# Designing a minibinder against the lipoprotein Blc, swap by swap

The target is the outer membrane lipoprotein Blc from Xanthomonas, a bacterial member of the lipocalin family. The binder is a minibinder of three helices. Both structures and binding effects here are computed, not measured.

Target sequence: MSKIMGTWYVIARMPNAVERGHVTSRDEYTLVEDGKVAVRYLYRDGFGEPEKQVNARASVDADSGNRDWRVWFYKVIPAKQRILEIAPDGSWMLISYPGRDLAWIFSRKPDMSRDQYRMLVNKMRDDYSIYTDKLKRVPQLREQVDRLGFEVPNKR
Starting binder sequence: SNESYKQLMKRLKALEKSGDPDKDEVIEIIQKLFEKLEKAEEEGDEEAAKLYFRAIRFGLRILGLND

In silico complex, binder last:
């Protein structure tokens, strides 16, 4: 559990209405007791916009090796996530949503080299059978806006 | 369970105007809207998904649960 706690920047994710057009997106995980995690999703609608947050609580299934999470946003909206793989050095992880075509690439750092990104996208497709054609990179730095493969911010 | 978006929004607006809205009814509507959002995204209907998400945020404001 301690290996998973702390800050995870969203490097890429499938398009969805909840996260559409967000920049600087990241999750913060804090262990509040055994198998229970406070989740904060932090984002901006544009680099000139104020930071916003969404709070959730998660129950982590120890029998899954801490991979299966049930997440409750605002205590009322149920969601799921599955940790598919964590880097041996803890620098990245691959996340899916069981039963939906949603996936994420998380990193401890806000940017990722092109070669590493490509390797992780290929891993999601080849090892986990995720349809990655729609995967969009999330701008974590202002100079990434309008680059190929990056989400268009809600506000410039 | 088969309520349309328009029916759900009408219920939400009536609950907002109430001085003491039934929180369980607001939660029920939010969860129905979330199911519609999930289906819309599976079907590639991005505009419907955006519409449902805006309605969910409206329901959350009624509950006092801010972004």
């Amino acid at each position: 559990m301690s290996k998973i706690m702390g800050t995870w920047y969203v490097i890429a994710r499938m398009p969805n209405a909840v996260e559409r057009g967000h920049v600087t997106s990241r999750d913060e995980y804090t262990l509040v007791e055994d198998g229970k995690v406070a989740v904060r999703y932090l984002y901006r609608d544009g680099f000139g916009e104020p930071e916003k947050q969404v709070n959730a609580r998660a129950s982590v299934d120890a029998d899954s090796g801490n991979r299966d999470w049930r997440v409750w946003f605002y205590k009322v909206i149920p969601a799921k996530q599955r940790i598919l793989e964590i880097a041996p050095d803890g620098s990245w992880m691959l996340i899916s949503y069981p039963g939906r075509d949603l996936a994420w690439i998380f990193s401890r750092k806000p940017d990722m080299s092109r070669d590493q990104y490509r390797m992780l996208v290929n891993k999601m497709r080849d090892d986990y059978s995720i349809y990655t054609d729609k995967l969009k990179r999330v701008p974590q730095l202002r100079e990434q806006v309008d680059r190929l493969g990056f989400e268009v911010p809600n506000k410039r | 369970s088969n309520e349309s978006y328009k029916q759900l929004m009408k219920r939400l607006k009536a609950l907002e105007k109430s001085g003491d809205p039934d929180k369980d009814e607001v939660i029920e509507i939010i969860q129905k809207l979330f199911e519609k959002l999930e289906k819309a995204e599976e079907e590639g209907d991005e505009e419907a998904a955006k519409l449902y998400f805006r309605a969910i945020r409206f329901g959350l404001r009624i509950l006092g649960l801010n972004d």

The site on the target combines a greasy patch with a charged rim. The patch includes Ala17 and Val18 on a helix, Val76, Ile77, Pro78 and Ala79 on strands, and Tyr74 in a loop. The rim includes the target's Arg20 and Arg100, with Tyr97 and Asn16 nearby.

In the starting model, the binder's second helix lays Ile27, Ile30 and Phe34 over Val76 and Ile77, while its Glu38 and Glu41 reach Arg100. The third helix brings Phe53 to Ala17 and Val18, Leu60 to Tyr74, and Lys50 close to Arg20. Each trial below changes the best design so far, called the template.

## 1. Phe53 to Val

This swap trims a large aromatic side chain on the binder's third helix. The Phe53 to Val variant is predicted to bind the target worse. Phe53 rests against the target's Ala17 and Val18; Val53 reaches only Ala17. The likely reason is size: valine is too small to cover both residues. The template keeps Phe53.

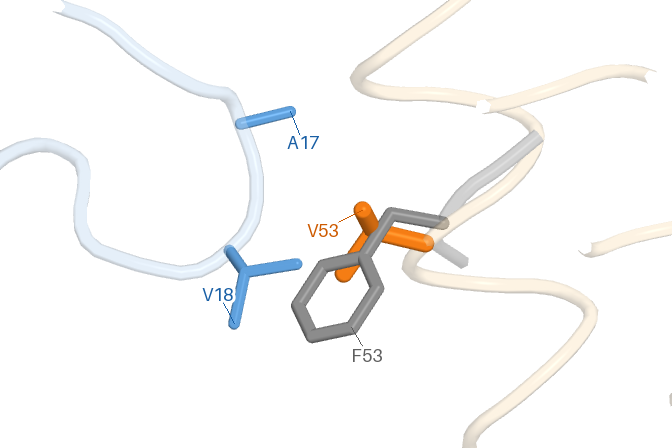
Close-up of Phe53 to Val beside the target's Ala17 and Val18, with the old side chain gray, the new one orange and the target's residues blue. These views use one predicted model apiece and draw its polar contacts as dashes; only those that persist from model to model count as bonds in the text.

## 2. Glu38 to Phe

Here an acid on the second helix becomes an aromatic residue. The variant's predicted affinity for the target decreases. Glu38 hydrogen-bonds to the target's Tyr97 and forms a salt bridge with Arg100. Phe38 instead lies against Tyr97, Arg100 and Leu102. The binder's Glu35 picks up a salt bridge with Arg100, but Glu41 loses its own. Plausibly, the added nonpolar contact does not repay the lost polar ones. The template keeps Glu38.

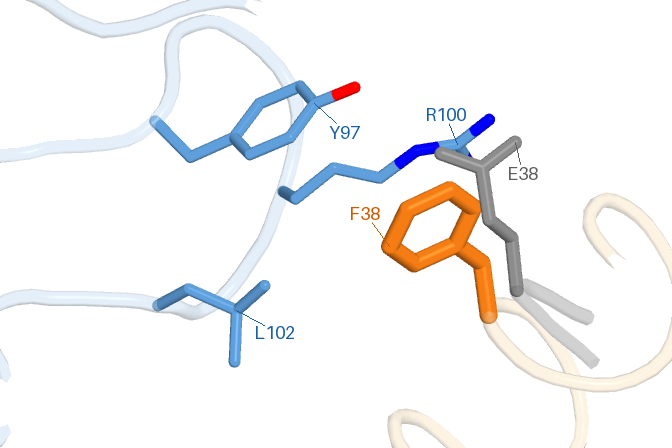
Close-up of Glu38 to Phe beside the target's Tyr97, Arg100 and Leu102.

## 3. Ile30 to Gly

This swap removes the whole side chain of a second-helix residue. Ile30 to Gly appears to impair binding to the target severely, as far as the model can tell. Ile30 sits against the target's Ile77 in the template. The variant yields no trustworthy placement on the target, so its contacts cannot be read. Losing a nonpolar side chain from the greasy patch is a probable cause, and glycine also tends to loosen helices. Ile30 stays.

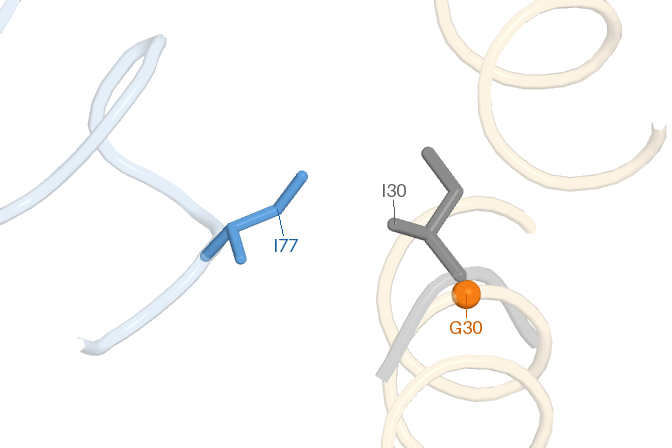
Close-up of Ile30 to Gly, laid onto the earlier design's pose, beside the target's Ile77.

## 4. Glu41 to Leu, Glu42 to Gln and Lys50 to Ala

Three swaps arrive together, two at the end of the second helix and one on the third. As a set, they appear strongly detrimental to predicted binding. In the template, Glu41 touches the target's Asn16, hydrogen-bonds to the backbone of Ala17 and pairs with Arg100. Glu42 has no steady contact, and Lys50 lies near Arg20, a like charge. The variant has no dependable pose, so new contacts are unknown. Loss of acidic charge near Arg100 may contribute, but the trial cannot say which swap does the damage. None is carried forward.

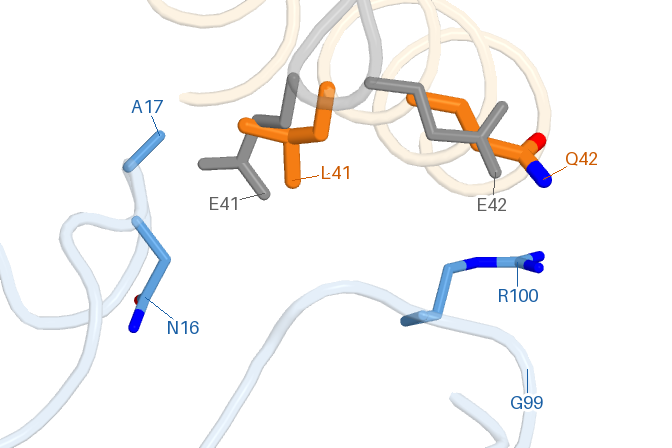
Close-up of Glu41 to Leu and Glu42 to Gln beside the target's Asn16, Ala17, Gly99 and Arg100.

## 5. Glu42 to Asp

This swap keeps the negative charge but shortens the side chain by one carbon. Glu42 to Asp, predicted call: better. Glu42 makes no steady contact with the target, whereas Asp42 forms a salt bridge with the target's Arg100. The gain probably comes from this new pairing of opposite charges. Asp42 joins the template.

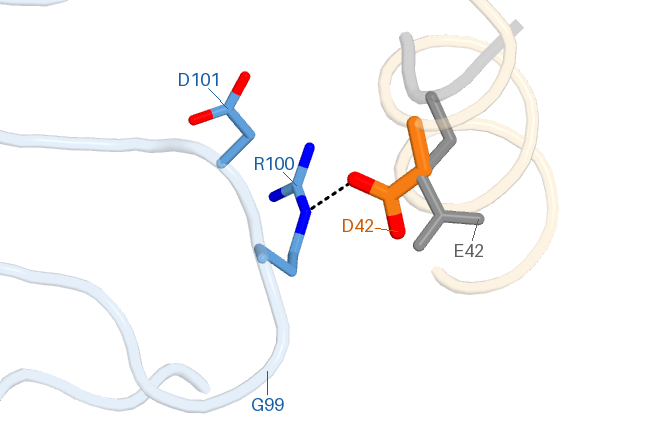
Close-up of Glu42 to Asp beside the target's Gly99, Arg100 and Asp101.

## 6. Glu38 to Leu

Position 38 changes again, this time from an acid to a branched nonpolar residue. The Glu38 to Leu variant, modelled in complex with the target, is seemingly a stronger binder. Glu38's hydrogen bond to Tyr97 and salt bridge with Arg100 disappear, as does Glu41's salt bridge with Arg100. Leu38 settles against both Tyr97 and Arg100, while the binder's Gln31 and Phe34 gain contact with Pro78, and Phe34 with Ala79 too. Leucine may simply fit here better than the bulkier phenylalanine of trial 2, though that trial lacked Asp42. Leu38 joins the template alongside Asp42.

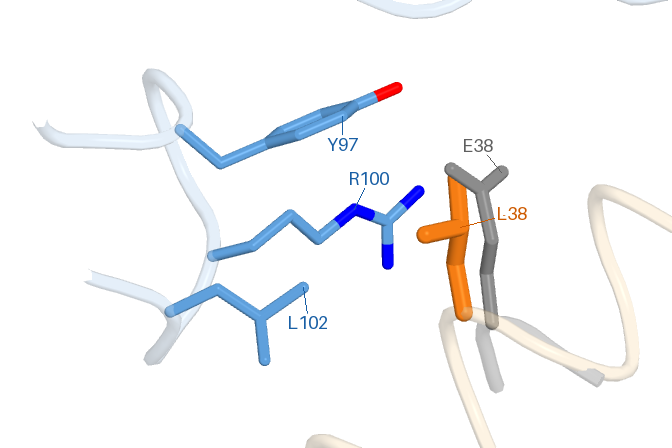
Close-up of Glu38 to Leu beside the target's Tyr97, Arg100 and Leu102.

## 7. Glu41 to Asp

The same shortening tried at position 42 is now applied to its neighbor. The Glu41 to Asp variant is predicted to bind the target worse. Asp41 still touches the target's Asn16 and still hydrogen-bonds to the backbone of Ala17. Elsewhere, Asp42 gains contact with Arg100, and Phe34 loses its contact with Pro78. These small shifts do not clearly explain the result; the shorter side chain may hold the same contacts less comfortably. The template keeps Glu41.

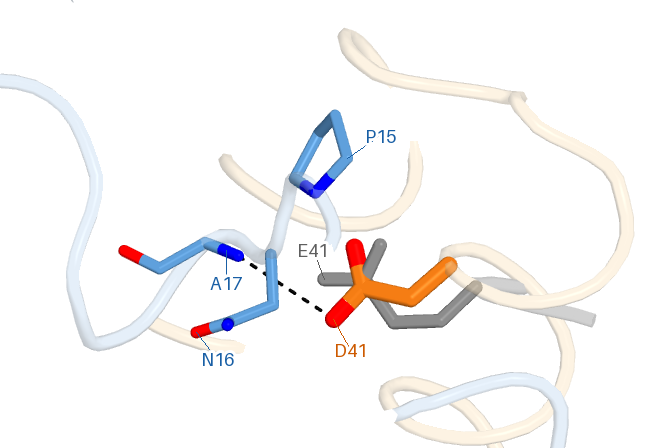
Close-up of Glu41 to Asp beside the target's Pro15, Asn16 and Ala17.

## 8. Leu38 to Met

This swap replaces a branched nonpolar side chain with a longer, more flexible one. The variant's predicted affinity for the target decreases. Met38 touches the same two target residues as Leu38, Tyr97 and Arg100. Farther along the helix, however, Gln31 loses Pro78 and Phe34 loses Ala79. Since methionine is nonpolar too, shape or flexibility is the likelier issue. Leu38 stays.

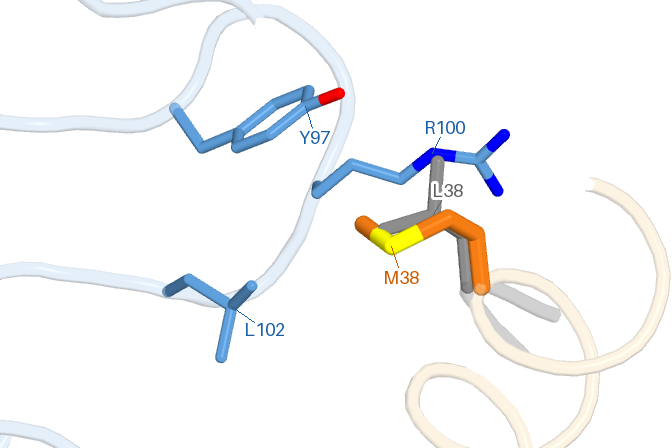
Close-up of Leu38 to Met beside the target's Tyr97, Arg100 and Leu102.

## 9. Lys39 to Glu

This swap reverses the charge of a residue at the edge of the second helix. Lys39 to Glu appears to have no effect on predicted binding to the target. Either side chain makes only slight contact with the target's Arg100. An acid should suit an arginine better than a lysine does, but the contact is probably too marginal for charge to matter. The template keeps Lys39.

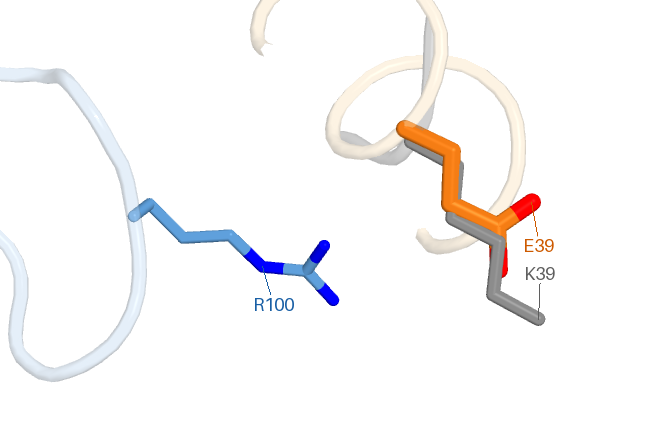
Close-up of Lys39 to Glu beside the target's Arg100.

## 10. Ala14 to Lys

A small residue on the binder's first helix becomes a long, positively charged one. The swap appears inconsequential for predicted binding. Neither Ala14 nor Lys14 has a steady contact with the target, which is the probable reason that even a large change in size and charge goes unnoticed. The template keeps Ala14.

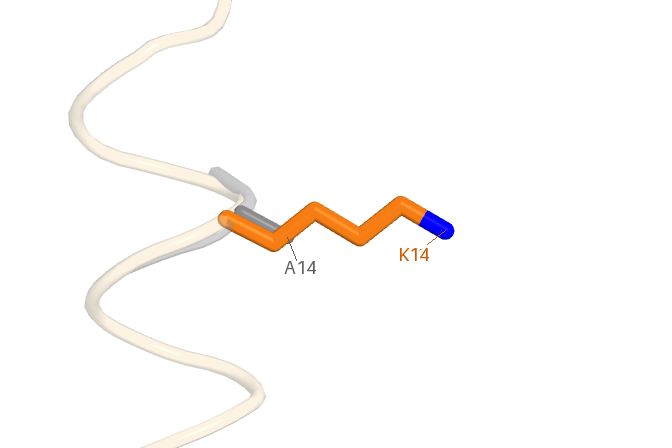
Close-up of Ala14 to Lys, where no target residue is close enough to be drawn.

## 11. Phe34 to Trp

One aromatic residue replaces another, larger one at the middle of the second helix. Phe34 to Trp, predicted call: no difference. Phe34 lies against the target's Ile77, Pro78 and Ala79. Trp34 keeps Ile77 and Pro78, gives up Ala79, reaches Val18 and hydrogen-bonds to the backbone of Pro78. The binder's Ile30 also gains Val76. Both side chains are large and aromatic, so these gains and losses may roughly cancel. The template keeps Phe34.

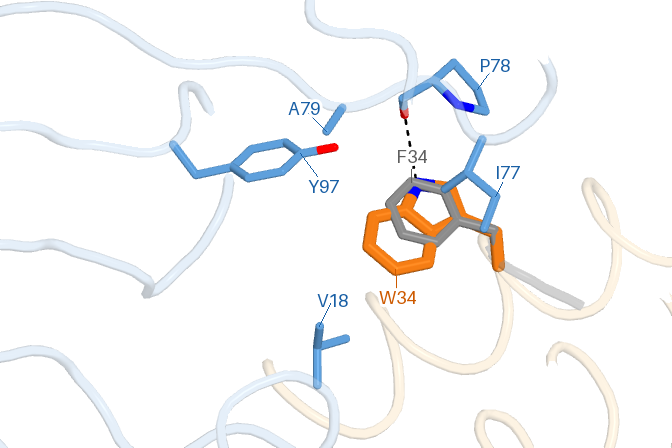
Close-up of Phe34 to Trp beside the target's Val18, Ile77, Pro78, Ala79 and Tyr97.

## 12. Glu41 to Leu

A swap from trial 4 returns, now alone and on a template carrying Asp42 and Leu38. The Glu41 to Leu variant, modelled in complex with the target, is seemingly a much weaker binder. Leu41 still touches the target's Asn16 and adds Leu102, but the hydrogen bond to the backbone of Ala17 is gone. Leucine cannot replace that polar contact, which probably accounts for much of the loss. This swap is thus damaging by itself here, and may well have hurt the trio in trial 4. Glu41 stays.

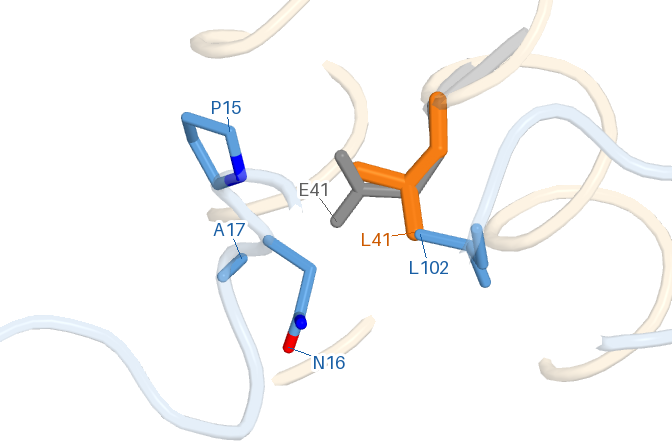
Close-up of Glu41 to Leu beside the target's Pro15, Asn16, Ala17 and Leu102.

## 13. Lys39 to Glu, Lys50 to Asp and Asn66 to Ile

Two lysines become acids, and a polar residue in the C-terminal loop becomes nonpolar. The triple variant is predicted to bind the target better. Asp50 forms a salt bridge with the target's Arg20, where Lys50 had placed a like charge. Ile66 lies against Tyr74, which Asn66 hardly met. Glu39 still has only slight contact with Arg100, while Asp42 and Glu46 gain contact with Arg100 and Arg20.

Trial 9 found Lys39 to Glu neutral on this same template, so the gain likely involves the other two swaps, through better charge pairing, added nonpolar contact or both. Their shares cannot be separated. All three join the template.

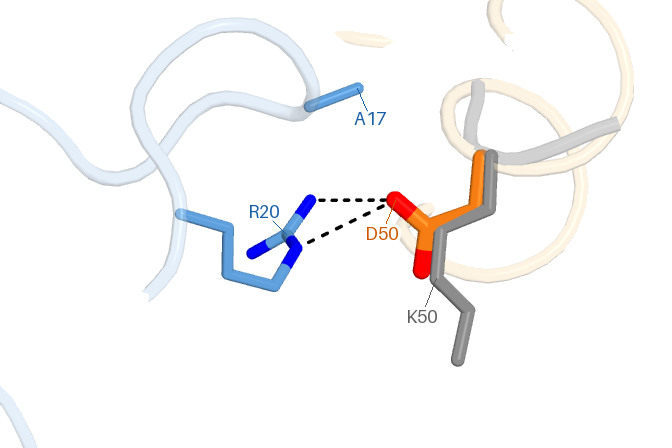
Close-up of Lys50 to Asp beside the target's Ala17 and Arg20.

## 14. Leu60 to His

A nonpolar residue on the third helix becomes a polar ring. The variant's predicted affinity for the target decreases sharply. His60 keeps Leu60's contacts with the target's Tyr74 and Ile77 and even adds Val76, and the binder's Ile30 gains Val76 as well. The contacts therefore do not explain the drop. Histidine's polarity may be poorly suited to such greasy surroundings. Leu60 stays.

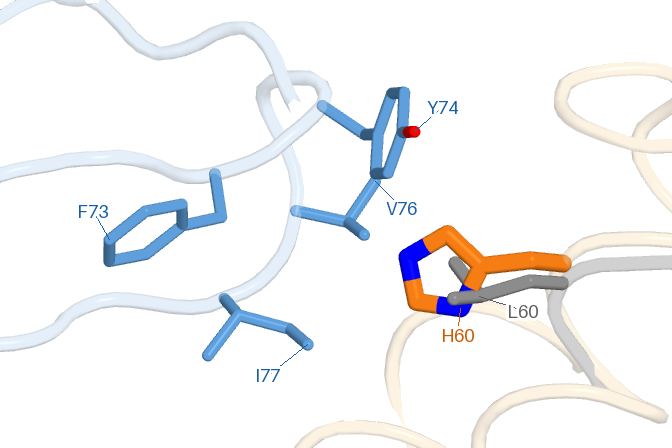
Close-up of Leu60 to His beside the target's Phe73, Tyr74, Val76 and Ile77.

## 15. Leu65 to Lys

In the C-terminal loop, a nonpolar residue becomes a charged one. Leu65 to Lys appears to have no effect on predicted binding to the target. Leu65 touches the target's Tyr74 and Val76; Lys65 keeps Tyr74 only. Lysine's long hydrocarbon stretch may preserve enough of the contact. The template keeps Leu65.

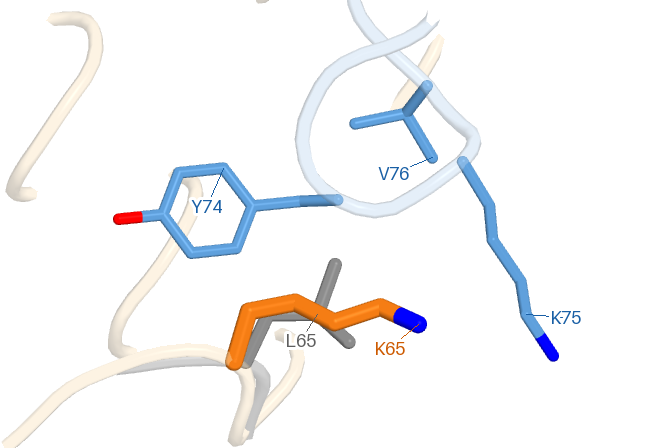
Close-up of Leu65 to Lys beside the target's Tyr74, Lys75 and Val76.

## 16. Phe34 to Val, Leu60 to Tyr and Ile66 to Val

Three nonpolar contact positions change at once. Together the swaps appear strongly detrimental to predicted binding. In the template, Phe34 covers the target's Ile77, Pro78 and Ala79, Leu60 meets Tyr74 and Ile77, and Ile66 meets Tyr74. The variant has no trustworthy pose, so its contacts are unknown. Altered side-chain sizes across the greasy patch may spoil the fit, but no single swap can be blamed. None is carried forward.

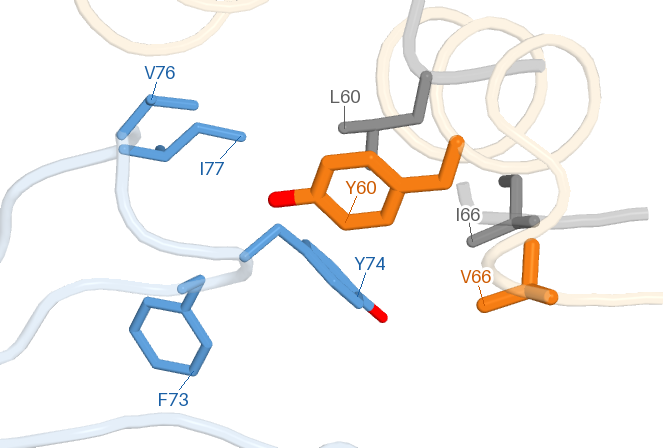
Close-up of Leu60 to Tyr and Ile66 to Val beside the target's Phe73, Tyr74, Val76 and Ile77.

## 17. Glu46 to Met

An acid at the start of the third helix becomes a nonpolar residue. Glu46 to Met, predicted call: worse. Glu46 lies against the target's Arg20 and forms a salt bridge with it. Met46 loses Arg20 and touches Pro15 instead. The lost charge pairing is the likely reason, even with Asp50 nearby. The template keeps Glu46.

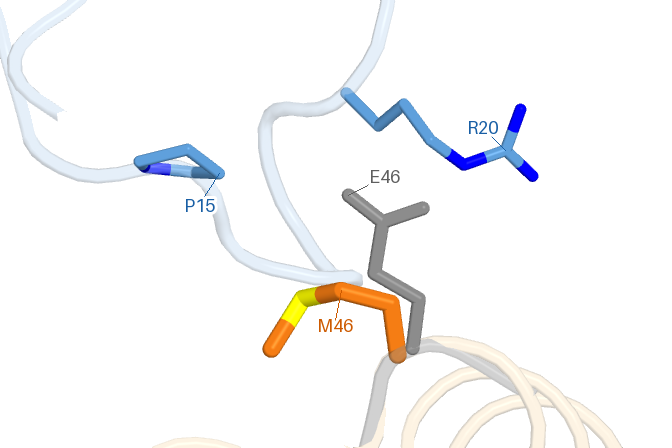
Close-up of Glu46 to Met beside the target's Pro15 and Arg20.

## The best design and what the target wants

The overall best is the template from trial 13, carrying Leu38, Glu39, Asp42, Asp50 and Ile66. It is predicted to bind far better than the starting design.

Final binder sequence: SNESYKQLMKRLKALEKSGDPDKDEVIEIIQKLFEKLLEAEDEGDEEAADLYFRAIRFGLRILGLID

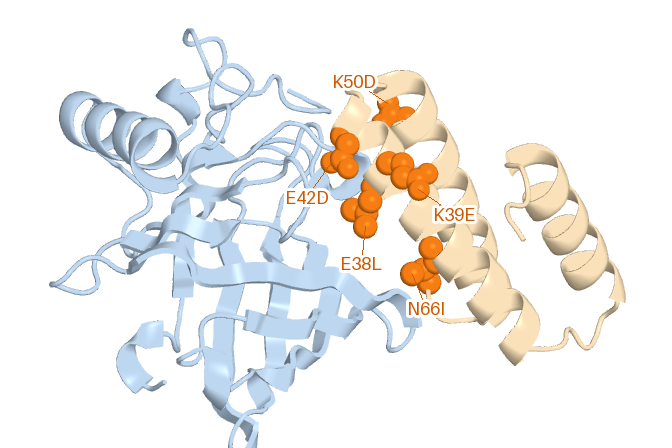
The whole final complex, with the target pale blue, the binder pale orange and the side chains that differ from the start shown as orange spheres.

For the greasy patch, the predictions favor well-filled nonpolar contacts. Ile30 should not be cut to glycine, and Phe53 is preferred to valine. Position 34 accepts phenylalanine or tryptophan; valine was tried only within a failing trio. Leucine is favored at position 60, where histidine is costly and tyrosine remains untested alone. Ile27 and Gln31 also contact the patch but were never varied.

For the charged rim, the predictions favor acids placed with care. Asp42 is preferred to glutamate opposite Arg100, whereas position 41 wants glutamate, not aspartate and especially not leucine. Glu46 is favored over methionine beside Arg20. Asp50 also pairs with Arg20, but its benefit is not separated from that of Ile66, which meets Tyr74.

Not every position near an arginine needs a charge. Once Asp42 is present, leucine at 38 is preferred to glutamate and methionine; phenylalanine also fared poorly there, on the earlier template. Positions 14, 39 and 65 tolerated the single swaps tried, so they look like freer places to tune other properties. The main things to avoid are lost bulk in the patch, polar intrusion at position 60 and loss of the acids at 41 and 46.